The site on HisH, the glutaminase subunit of imidazole glycerol phosphate synthase, poses a mixed chemical problem. Aromatic rings lie among charged and small polar side chains, so a binder must cover greasy surface without burying polar groups unpaired.

Target sequence: MTHTAIVHLGAGNTASVLFALERLGADARITADPVEIAEAERLVLPGVGAAGYAMEQMAALGLTDIIKGFERPLLGLCLGQQLLFAESEENGGASMLGFIPGRVTRMPVRDDLPVPHMGWSQLHNLEDDPLLQGVVEGDYAYFVHSYACPDTPATIACADYGAEVPAMVRTGNRWGCQFHPERSAKAGARILKNFLELPA

Starting binder, an 84-residue minibinder: MTPKELINMFLVGIMDVMDDNPDSFTKEERDDLFDIFDYFDPNKMSDENYKEMYEYVKEYHEGGPKSLSVEDVRELIKKFISLR

The two are predicted to dock like this:
Amino acid sequence: MTHTAIVHLGAGNTASVLFALERLGADARITADPVEIAEAERLVLPGVGAAGYAMEQMAALGLTDIIKGFERPLLGLCLGQQLLFAESEENGGASMLGFIPGRVTRMPVRDDLPVPHMGWSQLHNLEDDPLLQGVVEGDYAYFVHSYACPDTPATIACADYGAEVPAMVRTGNRWGCQFHPERSAKAGARILKNFLELPA
Amino acid sequence: MTPKELINMFLVGIMDVMDDNPDSFTKEERDDLFDIFDYFDPNKMSDENYKEMYEYVKEYHEGGPKSLSVEDVRELIKKFISLR
């Protein structure tokens, strides 16, 4: 089994992602090495810090062009889903990877719903996608985020937190989850397993 | 804050401590933590499960999940696993 690279951008909570993938039998590695990333069978962009900081670290490590040019399966988690978009308003604004047009914005407070969105929310409007095999309408996923992606044609699953939140996105061989699949019980494990089984 | 809300906060905090201290936990302890997340699947949780978990976390209530040490997390993993 060739490796899955979990991109290390200098900080962040990535060990649980590694452990979840290892539980599923993957040869997964946390790495900032451009060669290991370029040669990986699959790539995971975990959620770390603010969008601008993540993009600065990616550039400082010489990884931006490698990640933009990665053609095998890529999965962004939490912040990593947001990085797939063109820009974020977080901390005065940031340009990101730009695979999907649109701007990530702070969620408004609605009907006494606090920000951040934190906890279990149900998935709905599931598209027919390989990552969603065995996931059904109403399955719970675990969310913790203050910013949300805009709804675009890339959206493949939603959650309701006052308004529709794009819970998963896809463009080509690049997927994102706004939730944390490593904390999302059986549904999260199924999504990670489906990712590991994608043709690379 | 409801028992469910408190437990959800503590689950986030427990995972954060593991993420911040990956070398401090054995493979068995990590596997137990993931089993706890599987057990707390909202489709499977009973009111009795939430009440029992609440009893284990309430002594940490004033400090919250940010005050948990590695040893606190280890103890909570053992207590929660016993509920399976």

All structures and outcomes here are computed, so any effect on binding is a prediction that may be mistaken. Edited residues belong to the binder, and the starting design is the first running best.

## Trial 1: positions 19, 35, 40

D19->Y, D35->I and F40->S replace a first-helix hydrogen-bond partner of target S16, a second-helix salt bridge to target R23 and a ring grazing target W120. The variant underperforms badly in silico and has no reliable pose. Losing the carboxylates may leave polar target groups unpaired.

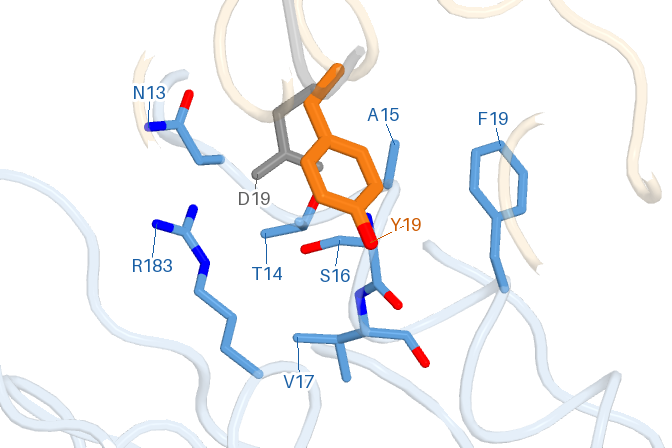
D19->Y overlaid on the earlier pose near target N13, S16 and R183, with the old side chain gray, the new orange and target residues blue. Throughout, dashed lines are the polar contacts of just the one model drawn; the text counts only contacts that most of the models share.

## Trial 2: position 12

V12->M lengthens a first-helix residue resting on target Y142. It comes out ahead in the prediction and becomes the running best. Methionine also reaches target W120 and R183, and its backbone hydrogen-bonds to that arginine. A longer, flexible chain probably fills space that valine cannot.

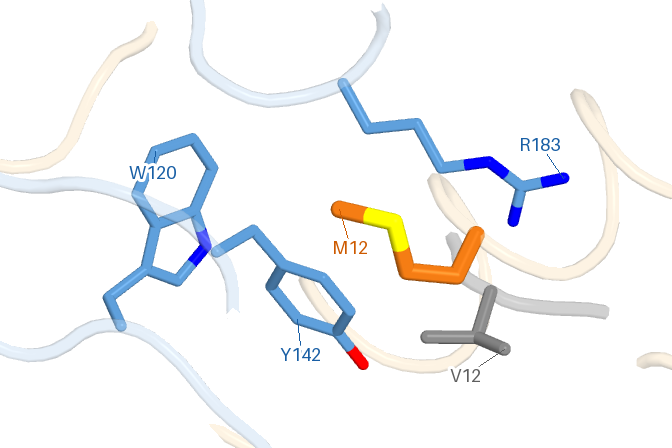
V12->M with target W120, Y142 and R183.

## Trial 3: positions 12, 22, 38, 42

M12->F alters that new contact, and D38->E lengthens a partner of target R23 and K186. P22->I and P42->V replace loop prolines lying against target A15 and F19, and W120 and Y140, respectively. The prediction puts this far behind, with no dependable pose. Losing proline rigidity is one possible cause.

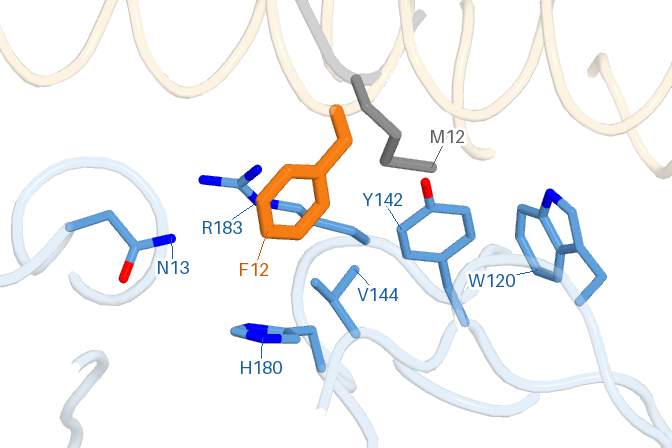
M12->F with target W120, Y142 and R183.

## Trial 4: positions 19, 30, 37

D19->M removes an acid bonded to the target's A15 backbone, S16 and R183. R30->W and F37->M change second-helix contacts with target F19 and R183. In silico, the trio underperforms heavily. All still touch the target, but methionine cannot reproduce the aspartate's side-chain bonds, a likely cost.

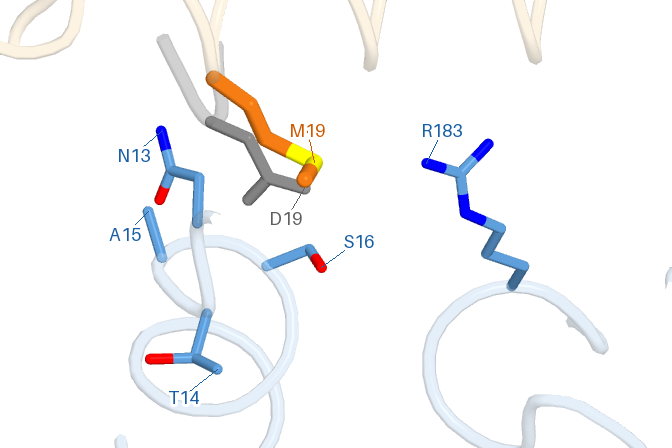
D19->M with target N13, S16 and R183.

## Trial 5: positions 12, 15

M12->F returns with M15->K, which replaces a first-helix residue against target S16 and R183. The pair comes out far behind in the prediction. No pose is trustworthy, though lysine could repel the arginine and phenylalanine could fit poorly.

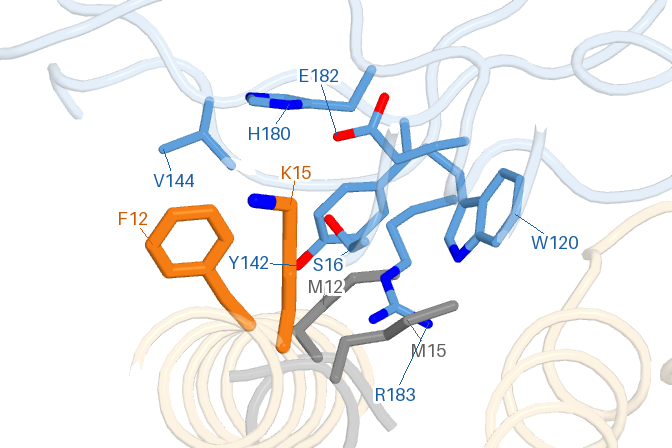
M15->K and M12->F with target S16, Y142 and R183.

## Trial 6: positions 13, 15

G13->A changes a helical position without lasting target contact, while M15->F puts a ring by target S16 and R183. This outperforms the running best in silico and is carried forward. F15 keeps the same neighbors, and binder F37 gains target W120. The ring may pack better, or alanine may steady the helix.

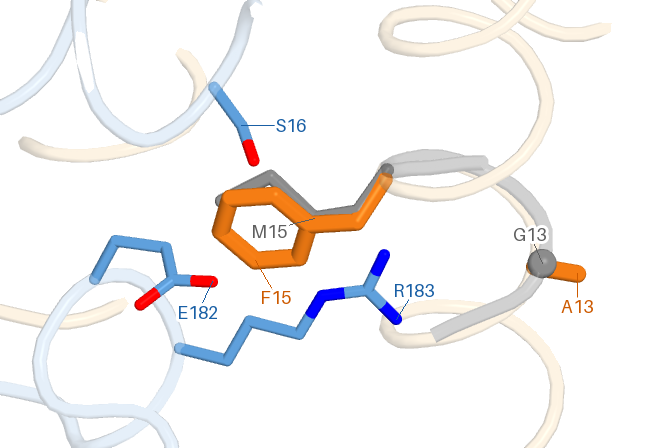
M15->F and G13->A with target S16, E182 and R183.

## Trial 7: positions 19, 31, 38

D19->R reverses the charge facing target S16 and R183, while D31->G and D38->R remove a contact and a salt bridge with target R23. The result underperforms severely in silico, without a credible pose. Repulsion from the target's arginines is plausible.

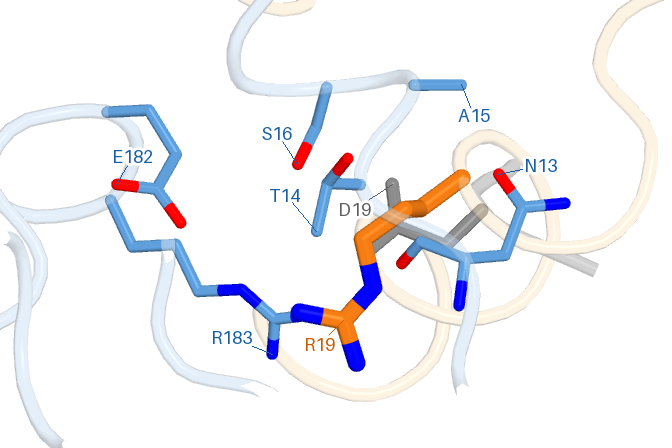
D19->R overlaid on the earlier pose near target N13, S16 and R183.

## Trial 8: positions 8, 37, 44

N8->Q extends a first-helix residue skimming target W120, F37->N removes a ring against target W120 and A185, and K44->E reverses a loop charge with no regular partner. Together they come out ahead in the prediction and are kept. Q8 rests on target W120, N37 hydrogen-bonds to the target's R183 backbone, and E44 pairs with target K186. Better polar matching may explain the gain, though no edit is isolated.

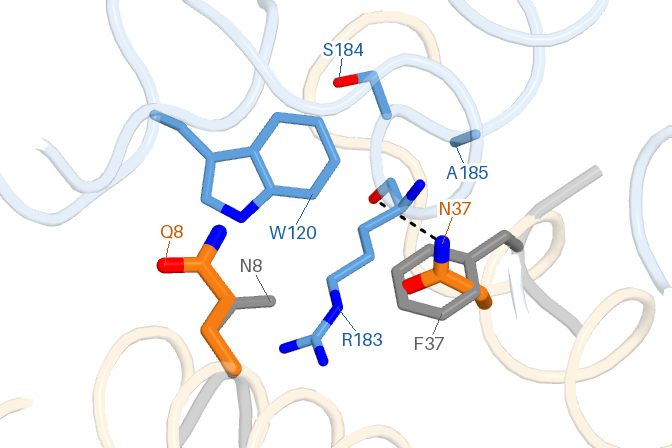
F37->N and N8->Q with target W120, R183 and A185.

## Trial 9: positions 12, 22

M12->Q makes a contact with target Y142 and R183 polar, and P22->Y enlarges one with target A15 and F19. The variant falls far behind in the prediction. Q12 hydrogen-bonds to its neighbors and Y22 keeps proline's partners, but binder D16, D19 and D38 lose salt bridges, which may outweigh the new bonds.

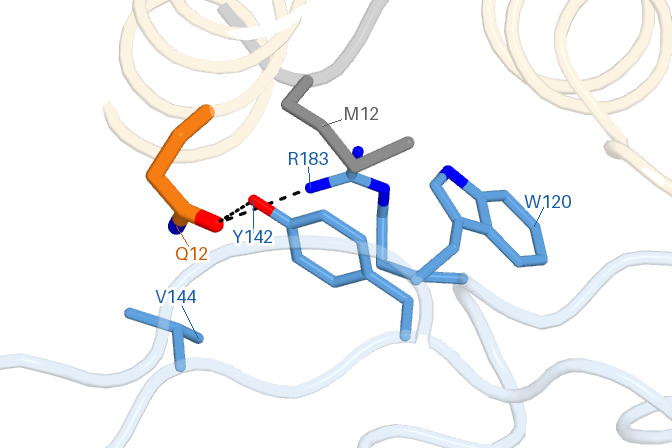
M12->Q with target Y142 and R183.

## Trial 10: positions 15, 34, 37, 43

F15->L and F34->P remove rings against target S16 and R183, and F19, A20 and R23, respectively. N37->I and N43->L remove hydrogen bonds to the target's backbone at R183 and Y140. This underperforms drastically in silico and yields no convincing pose. Proline may disrupt the second helix.

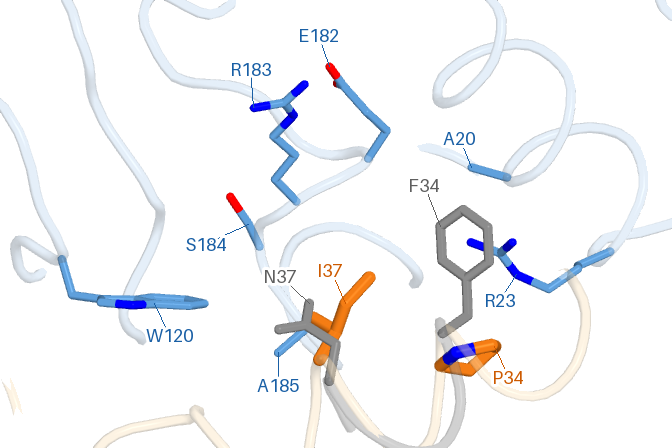
F34->P and N37->I with target A20, R23 and R183.

## Trial 11: positions 31, 41

D31->E lengthens a residue brushing target R23, and D41->H replaces a loop acid touching target A185 and bonded to the K186 backbone. The prediction is about level, so neither is kept. E31 stays peripheral, H41 meets target W120 and A185, and binder D38 takes over the backbone bond, perhaps compensating.

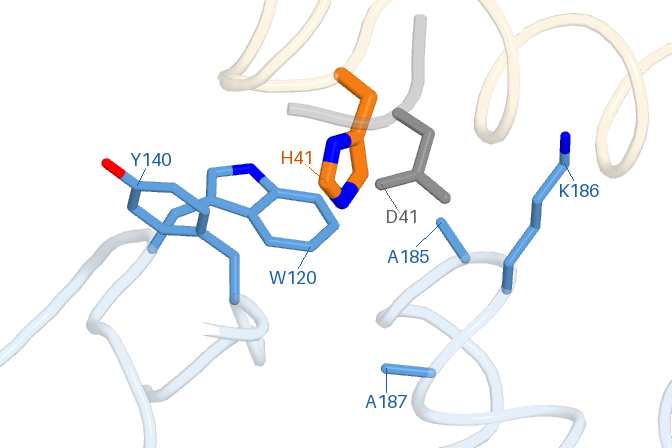
D41->H with target W120, A185 and K186.

## Trial 12: positions 34, 37

F34->L shrinks the residue spanning target F19, A20 and R23, while N37->F trades the bond to the target's R183 backbone for the original ring. The pair comes out far behind in the prediction. F37 covers target W120, R183 and A185, but L34 retains only target R23. Since earlier running bests carried F37, suspicion leans toward the leucine.

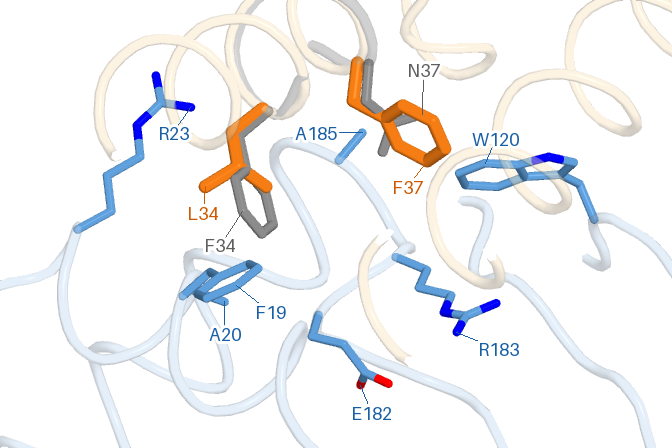
F34->L and N37->F with target F19, A20, R23 and R183.

## Trial 13: positions 16, 37, 38, 42

D16->I and N37->Y remove a salt bridge and a hydrogen bond to target R183. D38->E alters the partner of target R23 and K186, and P42->E puts charge against target W120 and Y140. In silico, the set underperforms by a wide margin. With no reliable pose, the cause stays unresolved.

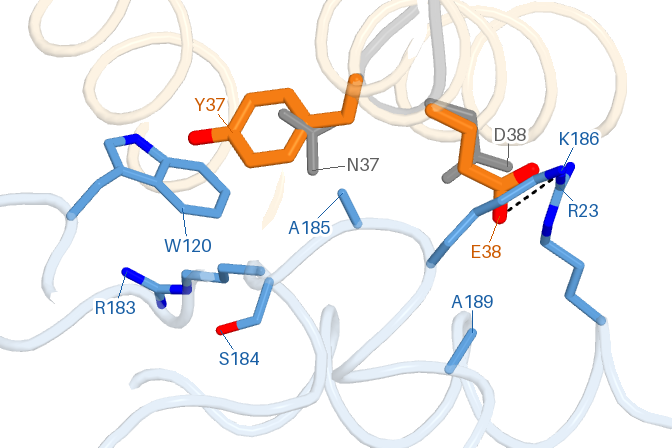
N37->Y and D38->E with target R23, R183 and K186.

## Trial 14: positions 12, 19

M12->W enlarges the contact with target Y142 and R183, and D19->Y removes the acid bonded to target S16 and R183. The prediction leaves this far behind. W12 additionally reaches target V144, while Y19 merely leans on target N13 and A15. Extra bulk apparently cannot replace the aspartate's polar bonds.

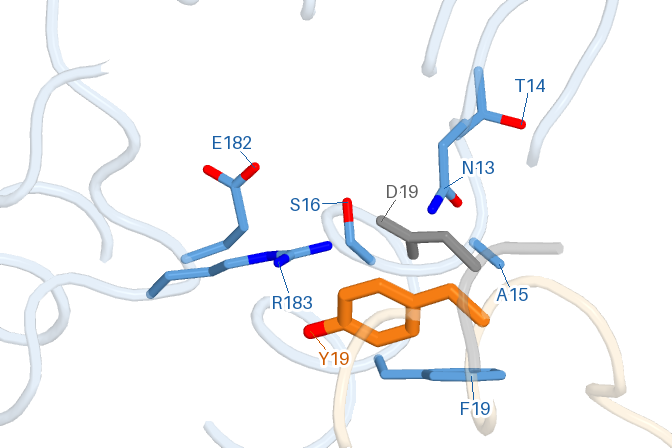
D19->Y with target N13, A15, S16 and R183.

## Trial 15: positions 15, 30, 38, 43

F15->E replaces the ring by target S16 and R183, and R30->H shortens a contact with target F19. D38->Q neutralizes a partner of target R23, and N43->M removes a bond to the target's Y140 backbone. The variant underperforms greatly in silico, its pose uncertain. Lost nonpolar packing and charge pairing could both contribute.

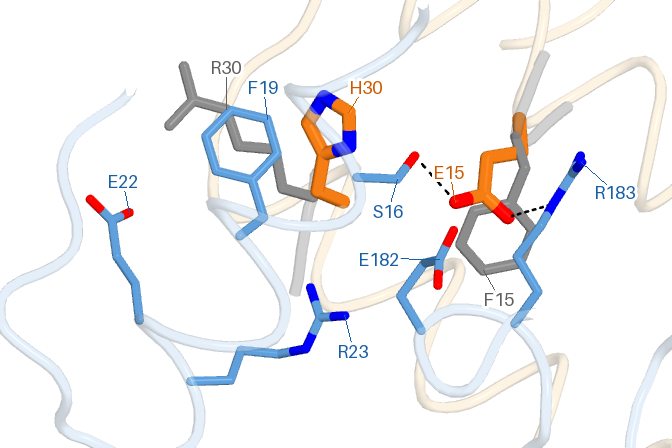
F15->E and R30->H with target S16, F19 and R183.

## Trial 16: positions 20, 21, 41, 53

D20->A and D41->A remove hydrogen bonds to target N13 and the K186 backbone. N21->H, in a loop, and M53->A, in the third helix, change residues without persistent target contact. The combination comes out ahead in the prediction and becomes the running best. A41 meets target W120 and binder D38 takes up the backbone bond, but binder E44 loses its salt bridge and N43 its hold on target Y140. These contacts do not clearly explain the gain.

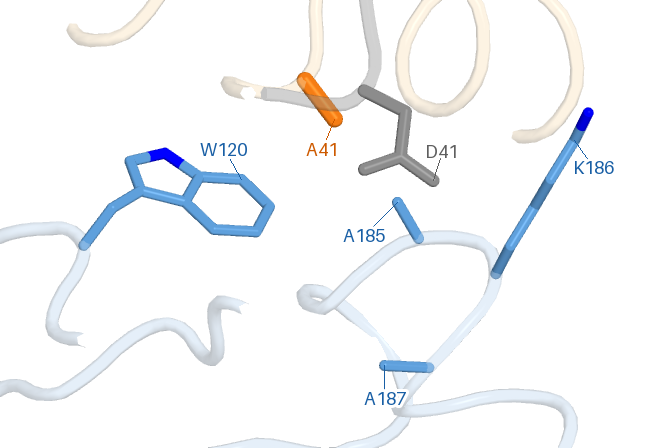
D41->A with target W120, A185 and K186.

## Trial 17: positions 67, 69

S67->K and S69->T change a loop with no sustained target contact. They perform much like the running best in silico and are dropped. Neither gains a partner, which probably explains the tie.

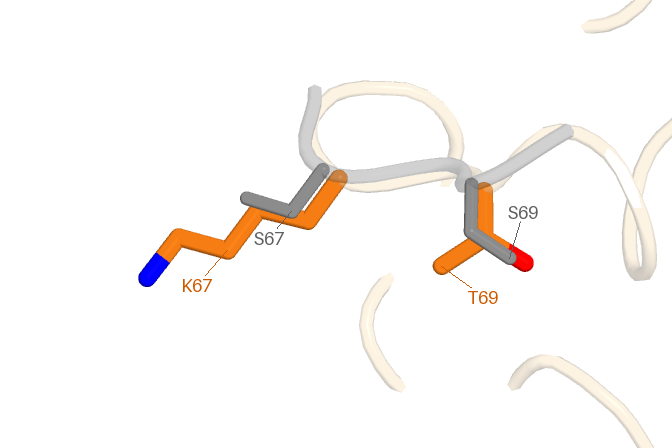
S67->K and S69->T, with no target residue close enough to draw.

## Trial 18: position 31

D31->Y replaces the acid grazing target R23. It draws about even in the prediction and is not kept. Tyrosine lies against the arginine, but this contact seems to add little.

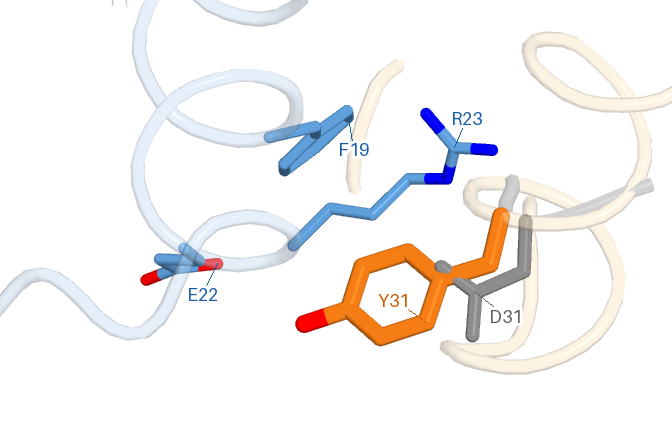
D31->Y with target F19, E22 and R23.

## What this target wants

The overall best comes from trial 16 and includes the edits of trials 2, 6 and 8. It far outperforms the start in silico, with a confidently modelled interface.

Final binder: MTPKELIQMFLMAIFDVMDAHPDSFTKEERDDLFDINDYFAPNEMSDENYKEAYEYVKEYHEGGPKSLSVEDVRELIKKFISLR

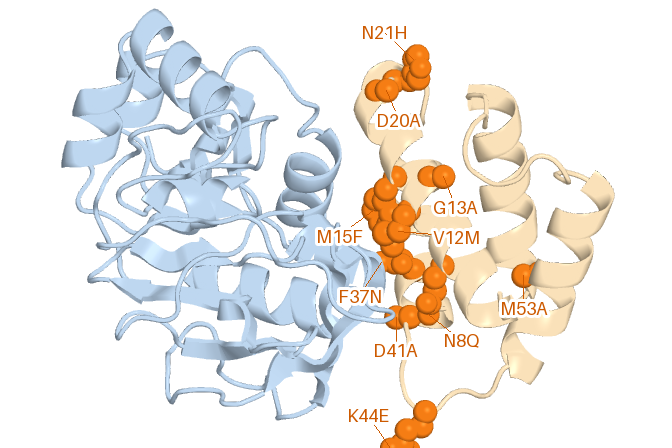
The final complex, with the target pale blue, the binder pale orange and side chains that differ from the start as orange spheres.

The predictions favor surrounding target R183 with both packing and polar partners: flexible methionine at binder position 12, phenylalanine at 15, aspartates at 16 and 19, and asparagine at 37. Binder D19 also bonds to target S16, and every variant replacing it falls far behind.

They also favor binder F34 across target F19, A20 and R23, with M18, P22 and R30 helping to cover that target ring. Binder acids at 35 and 38 pair with target R23, while A41 and P42 cover target W120, the proline also reaching Y140.

The predictions disfavor variants with aromatic or polar residues at binder position 12, charge at 15, a smaller residue at 34, substituted interface prolines, or positive charge facing the target's arginines. These warnings come from combined edits, so individual blame remains uncertain. Only V12->M shows a predicted gain in isolation, while binder positions 31, 67 and 69 appear tolerant of the conservative or surface changes made in trials 11, 17 and 18.